# Edits to an antibody Fv against Buchnera holo-[acyl-carrier-protein] synthase

The starting design is an antibody Fv that sits across a largely helical surface of holo-[acyl-carrier-protein] synthase from Buchnera aphidicola subsp. Acyrthosiphon pisum.

Target sequence: MSIIGIGIDFVEILRIKNIFLKYGDKFARKILSTEEWKKYILIDDSISFLAKKFVAKEAASKALGTGINHQITFNQLEFYKNKSGKPKLRFLKHALKKSKEIQCKSIHVSISDQKLYAYALVILEN

Starting design: VH: QITLKESGPTLVKPTQTLTLTCTFSGFSLSSSSIRLSWIRQPPGKALEWLASINGLDIKEYNPSLKSRLTVTKDTSKNQVVLTMTNMDPVDTATYYCARSGTTLILYWGQGTLVTVSS VL: DIQMTQSPSSLSTSVGDRVTITCRASQDINTLLAWYQQKPGKAPKLLIYDASKLQSGVASRFSGSGSGTDFTFTISSLQPEDVATYFCQQLETTYLTFGQGTKLEIK

All structures and effects on binding are computed estimates, not measurements. Binder residues carry H: or L: for the heavy or light chain, and target residues have no prefix. Numbering is sequential along each chain.

H:T102, L:L32 and L:L91 cover a patch formed by W37, K38, Y40 and I41, while H:L56 and H:I58 cover the hydrophobic group F20, L21 and I47. The first heavy-chain loop holds D44 and S46. Salt bridges join H:R35 to D25, H:R99 to D44, L:D50 to K38 and L:E92 to R29. Each candidate is made from, and compared with, the best design so far, called the parent.

## H:T103→F and H:L104→H

With H:T103→F and H:L104→H, the Fv is predicted to bind far more loosely. In the parent, H:T103 grazes W37 and I41, and H:L104 grazes I41 and L42. The candidate cannot be placed reliably on the target, so contacts cannot explain the loss. Neither edit is kept.

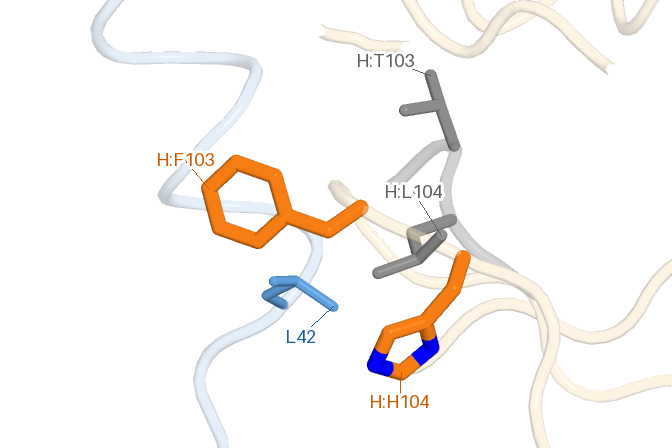
H:T103→F and H:L104→H near L42, with the old binder laid onto the new pose, old side chains in gray, new ones in orange and the target in blue. The close-ups each come from a single predicted structure, whose polar contacts are dashed; the text goes by what most predictions agree on, which may be fewer bonds.

## H:T103→Y, L:E92→Y and L:Y95→E

If H:T103→Y, L:E92→Y and L:Y95→E are applied, binding is expected to go down. H:Y103 lies against D25, W37 and I41 and forms new hydrogen bonds, while neighbouring H:T102 gains bonds to the target backbone but leaves W37. L:Y92 replaces the R29 salt bridge with packing and hydrogen bonds, and position L:95 makes no lasting contact in either form. The lost charge pair or the shifted loop may outweigh the additions. The parent stands.

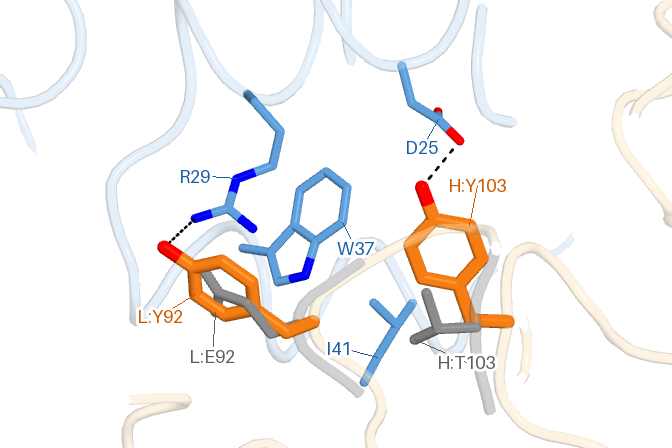
H:T103→Y and L:E92→Y with D25, R29, W37 and I41.

## H:T102→W and L:L32→V

The H:T102→W, L:L32→V candidate looks like a large step backward in predicted binding. The tryptophan keeps the threonine's partners and also reaches F20 and D25, while the shorter L:V32 trades W37 and K38 for I41. The H:R35 bridge and L:T94 contact with D25 disappear, as does the L:N30 hydrogen bond to K38. The bulky ring plausibly displaces the partners of D25, although the valine may share responsibility. Both edits are dropped.

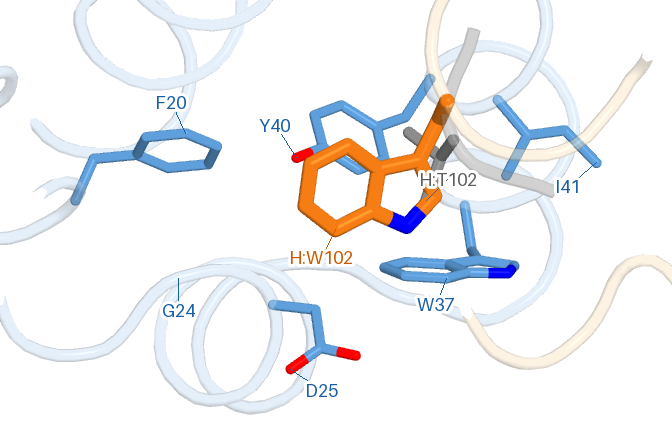
H:T102→W among F20, G24, D25, W37, Y40 and I41.

## L:Y49→T

The L:Y49→T candidate is computed to bind about as strongly as the parent. The framework tyrosine rests on L42, whereas threonine makes no stable contact. The H:R35 bridge to D25 is also lost, but H:S32 and H:S33 gain hydrogen bonds to the backbone from D44 to S46, which may compensate. The tyrosine stays.

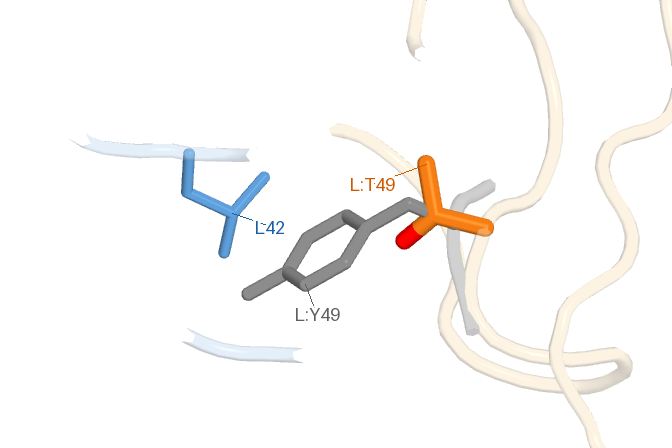
L:Y49→T beside L42.

## H:R35→K

Carrying H:R35→K, the Fv is predicted to bind better than the parent. Lysine preserves the salt bridge to D25, while H:R99 loses its bridge to D44. The smaller charged group may fit more easily beside D25, but the contacts alone do not explain the gain. This candidate becomes the parent.

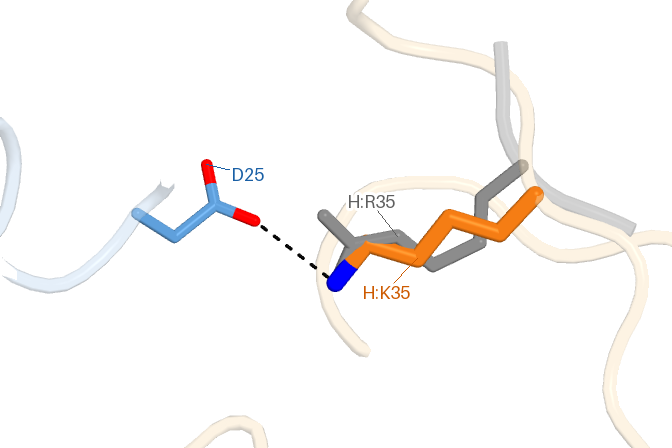
H:R35→K beside D25.

## H:L56→A and L:E92→D

Combining H:L56→A with L:E92→D impairs modelled binding. The leucine covers F20 and L21, whereas alanine only brushes L21. L:D92 keeps the R29 salt bridge and adds a backbone hydrogen bond, but H:S32 and H:S33 lose their bonds to S46. Uncovering the hydrophobic patch is a likely cause, though the edits are not separated. Neither is carried forward.

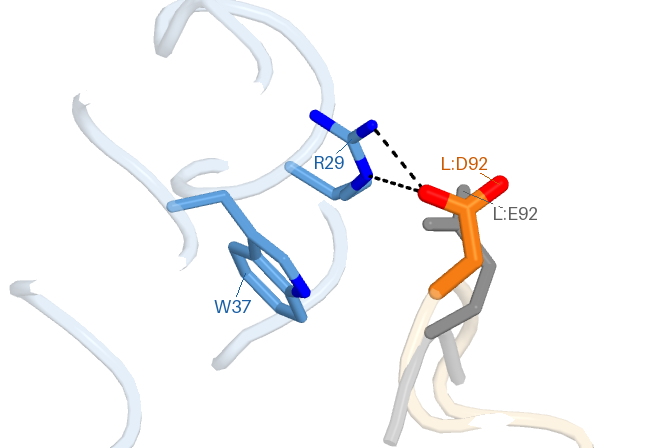
L:E92→D with R29 and W37.

## H:I58→V, L:E92→L and L:T94→S

With H:I58→V, L:E92→L and L:T94→S, predicted binding is much like the parent's. Valine still meets F20 and L21. L:L92 gives up the salt bridge but forms backbone hydrogen bonds to R29 and W37, perhaps offsetting that loss. The smaller L:S94 retains little of the contact with D25, H:S33 releases S46, and L:Y49 leaves L42. The parent is unchanged.

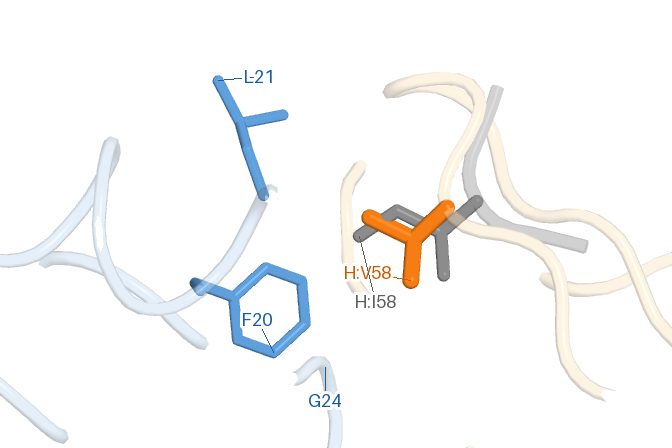
H:I58→V with F20, L21 and G24.

## H:I58→V and H:G101→L

If H:I58→V and H:G101→L are applied, binding is expected to go up. Valine again preserves the contacts with F20 and L21. Where glycine has no lasting partner, H:L101 settles against L42, and elsewhere L:E92 gains a backbone hydrogen bond to R29. Burying more of the nonpolar L42 side chain is a plausible source of the gain. Both edits pass into the new parent.

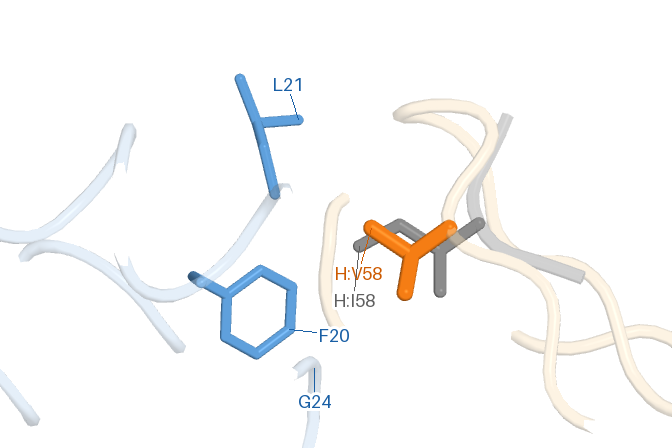
H:I58→V beside F20, L21 and G24.

## H:S30→T, H:I34→V and H:L36→V

The H:S30→T, H:I34→V, H:L36→V candidate looks essentially neutral in the prediction. Positions H:30 and H:36 do not engage the target before or after, and H:34 only skims D44 with either side chain. H:S31 gains a hydrogen bond to the D44 backbone, while L:E92 loses its backbone bond to R29. These conservative edits are not kept.

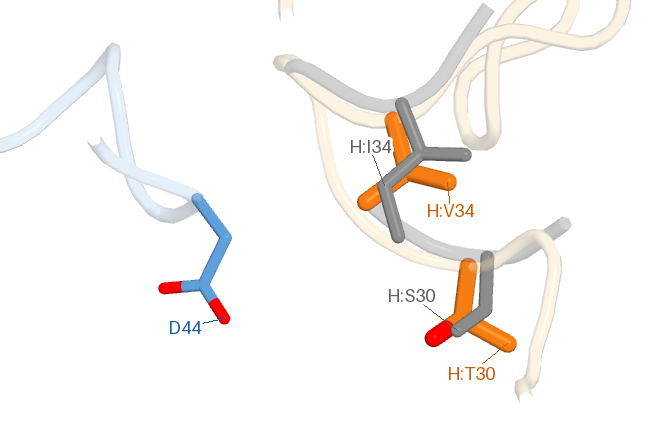
H:I34→V and H:S30→T, shown with D44.

## H:L104→M

The H:L104→M candidate is computed to bind about as strongly as the parent. Leucine lies at the fringe of I41 and L42, and the longer methionine makes fuller contact with L42. That may add little because H:L101 already covers this residue. Leucine is retained.

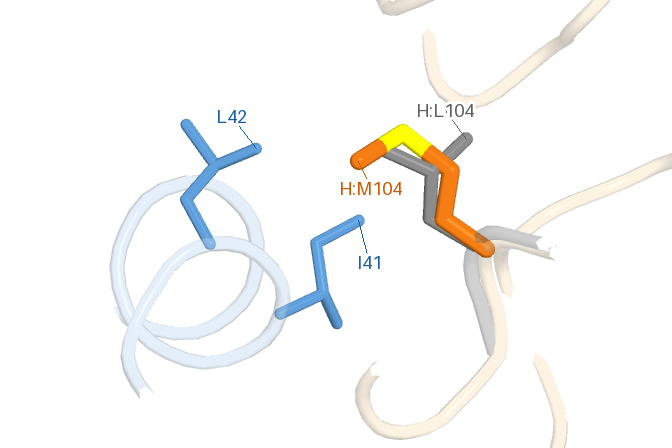
H:L104→M with I41 and L42.

## H:D57→N

Carrying H:D57→N, the Fv is predicted to bind much like the parent. Neither side chain holds a contact with the target, which probably explains why removing the charge matters little. The edit is not adopted.

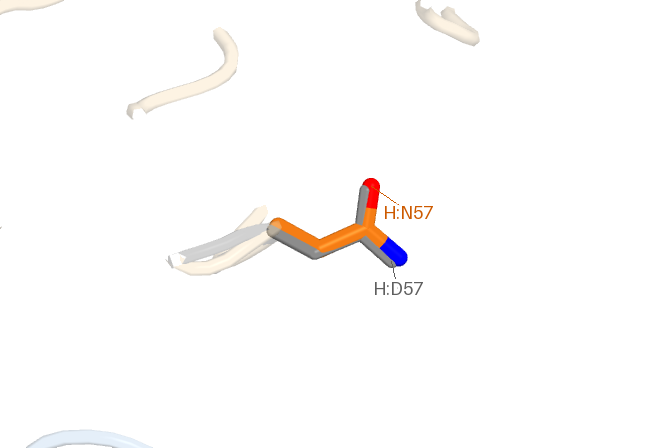
H:D57→N, with no target residue near enough to draw.

## H:V58→I

The reversion H:V58→I hardly moves modelled binding. Both branched side chains rest on F20 and L21, although L:E92 loses its backbone bond to R29 in this candidate. Because the two residues are interchangeable here, the earlier gain from H:I58→V with H:G101→L can be assigned mainly to H:L101. The parent keeps valine.

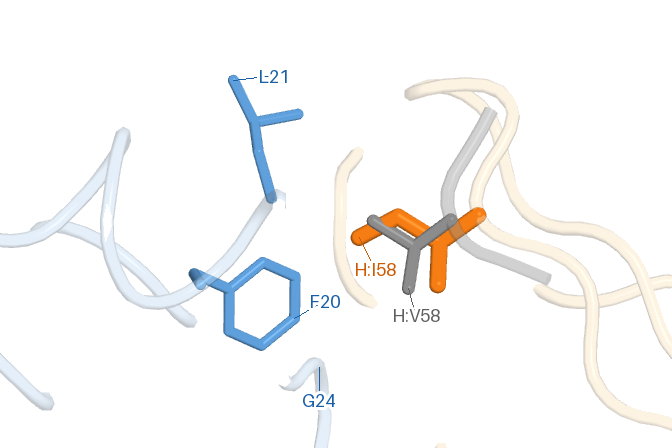
H:V58→I with F20, L21 and G24.

## H:S31→K, H:S33→G and H:E60→Y

With H:S31→K, H:S33→G and H:E60→Y, the Fv is predicted to bind slightly more tightly. H:K31 replaces a hydrogen bond to D44 with a salt bridge and close packing. H:G33 gives up the serine's side-chain contacts but holds D44 and S46 through its backbone. H:Y60 removes a negative charge beside D25, lies against G24 and D25, and hydrogen-bonds to the latter.

Elsewhere, L:E92 gains a backbone bond to W37 and H:S32 loses a bond to S46. Better charge matching at both aspartates may explain the small gain, but no edit is isolated. The candidate becomes the parent.

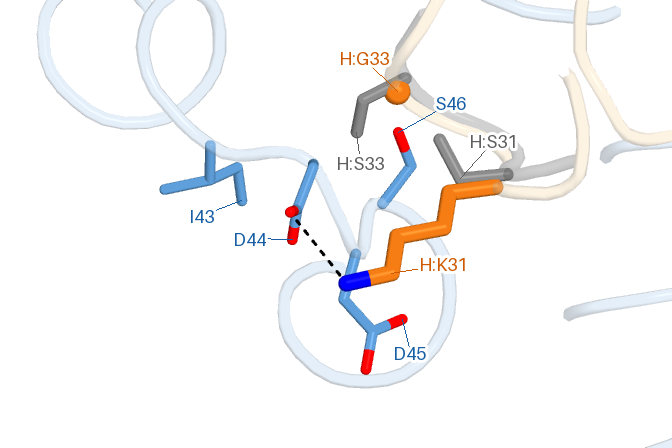
H:S33→G and H:S31→K with I43, D44, D45 and S46.

## H:K31→Q, H:G33→Y and L:D50→E

If H:K31→Q, H:G33→Y and L:D50→E are applied, binding is expected to go down. Neutral H:Q31 loses the salt bridge and packing with D44. H:Y33 leans on D44 and D45 and bonds to the D44 backbone, but the glycine's bond to S46 is gone. H:I34 also leaves D44, and H:L56 leaves I47. The longer L:E50 reaches K38 more fully than aspartate does. The lost charge pair and added bulk against the target loop may both contribute. The parent is retained.

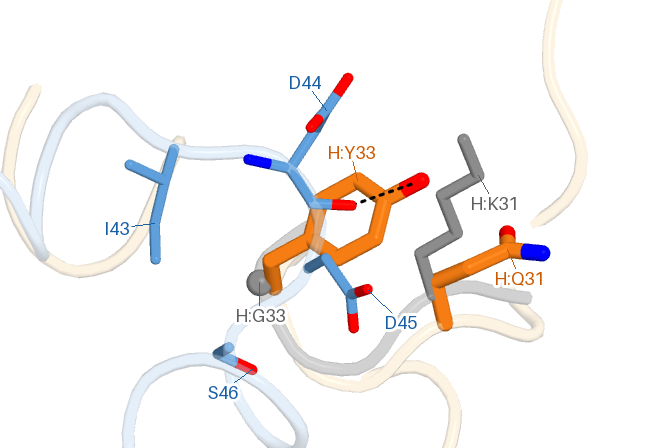
H:G33→Y and H:K31→Q with I43, D44, D45 and S46.

## The final design

The best design carries H:S31→K, H:S33→G, H:R35→K, H:I58→V, H:E60→Y and H:G101→L, with the light chain unchanged. It is predicted to bind far better than the start, and its interface is modelled with confidence.

Final sequence: VH: QITLKESGPTLVKPTQTLTLTCTFSGFSLSKSGIKLSWIRQPPGKALEWLASINGLDVKYYNPSLKSRLTVTKDTSKNQVVLTMTNMDPVDTATYYCARSLTTLILYWGQGTLVTVSS VL: DIQMTQSPSSLSTSVGDRVTITCRASQDINTLLAWYQQKPGKAPKLLIYDASKLQSGVASRFSGSGSGTDFTFTISSLQPEDVATYFCQQLETTYLTFGQGTKLEIK

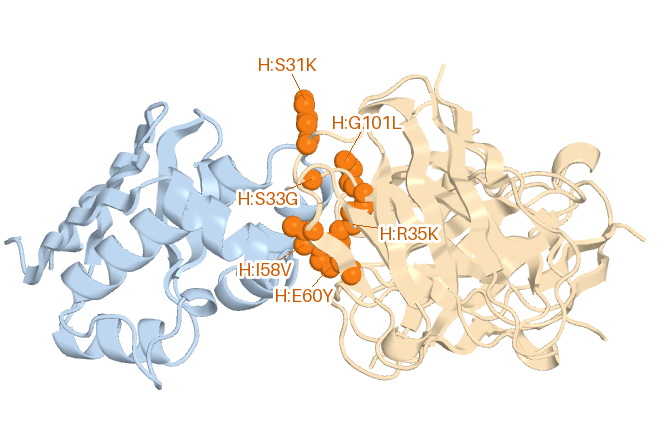
The whole final complex, with the target in pale blue, the binder in pale orange and side chains that differ from the start as orange spheres.

## What the target wants from a binder

The predictions favor moderately sized aliphatic side chains over the nonpolar surfaces: leucine at H:56 and valine or isoleucine at H:58 against F20 and L21, and leucine at H:101 against L42. H:T102, L:L32 and L:L91 carry the contact around W37 and I41, while L:N30 and L:T31 hydrogen-bond to K38.

At D25, they favor lysine over arginine at H:35. More tentatively, they favor H:Y60 beside D25, H:K31 against D44 and H:G33 along the target loop, taken as a group. L:E92 pairs with R29, although one candidate loses that bridge at no net predicted cost.

They disfavor the combinations that put aromatic residues at H:102, H:103 or H:33, or that shorten H:L56 or L:L32, though none of these edits is tested alone. Extra contacts from a large side chain do not ensure better predicted binding when its neighbours lose theirs.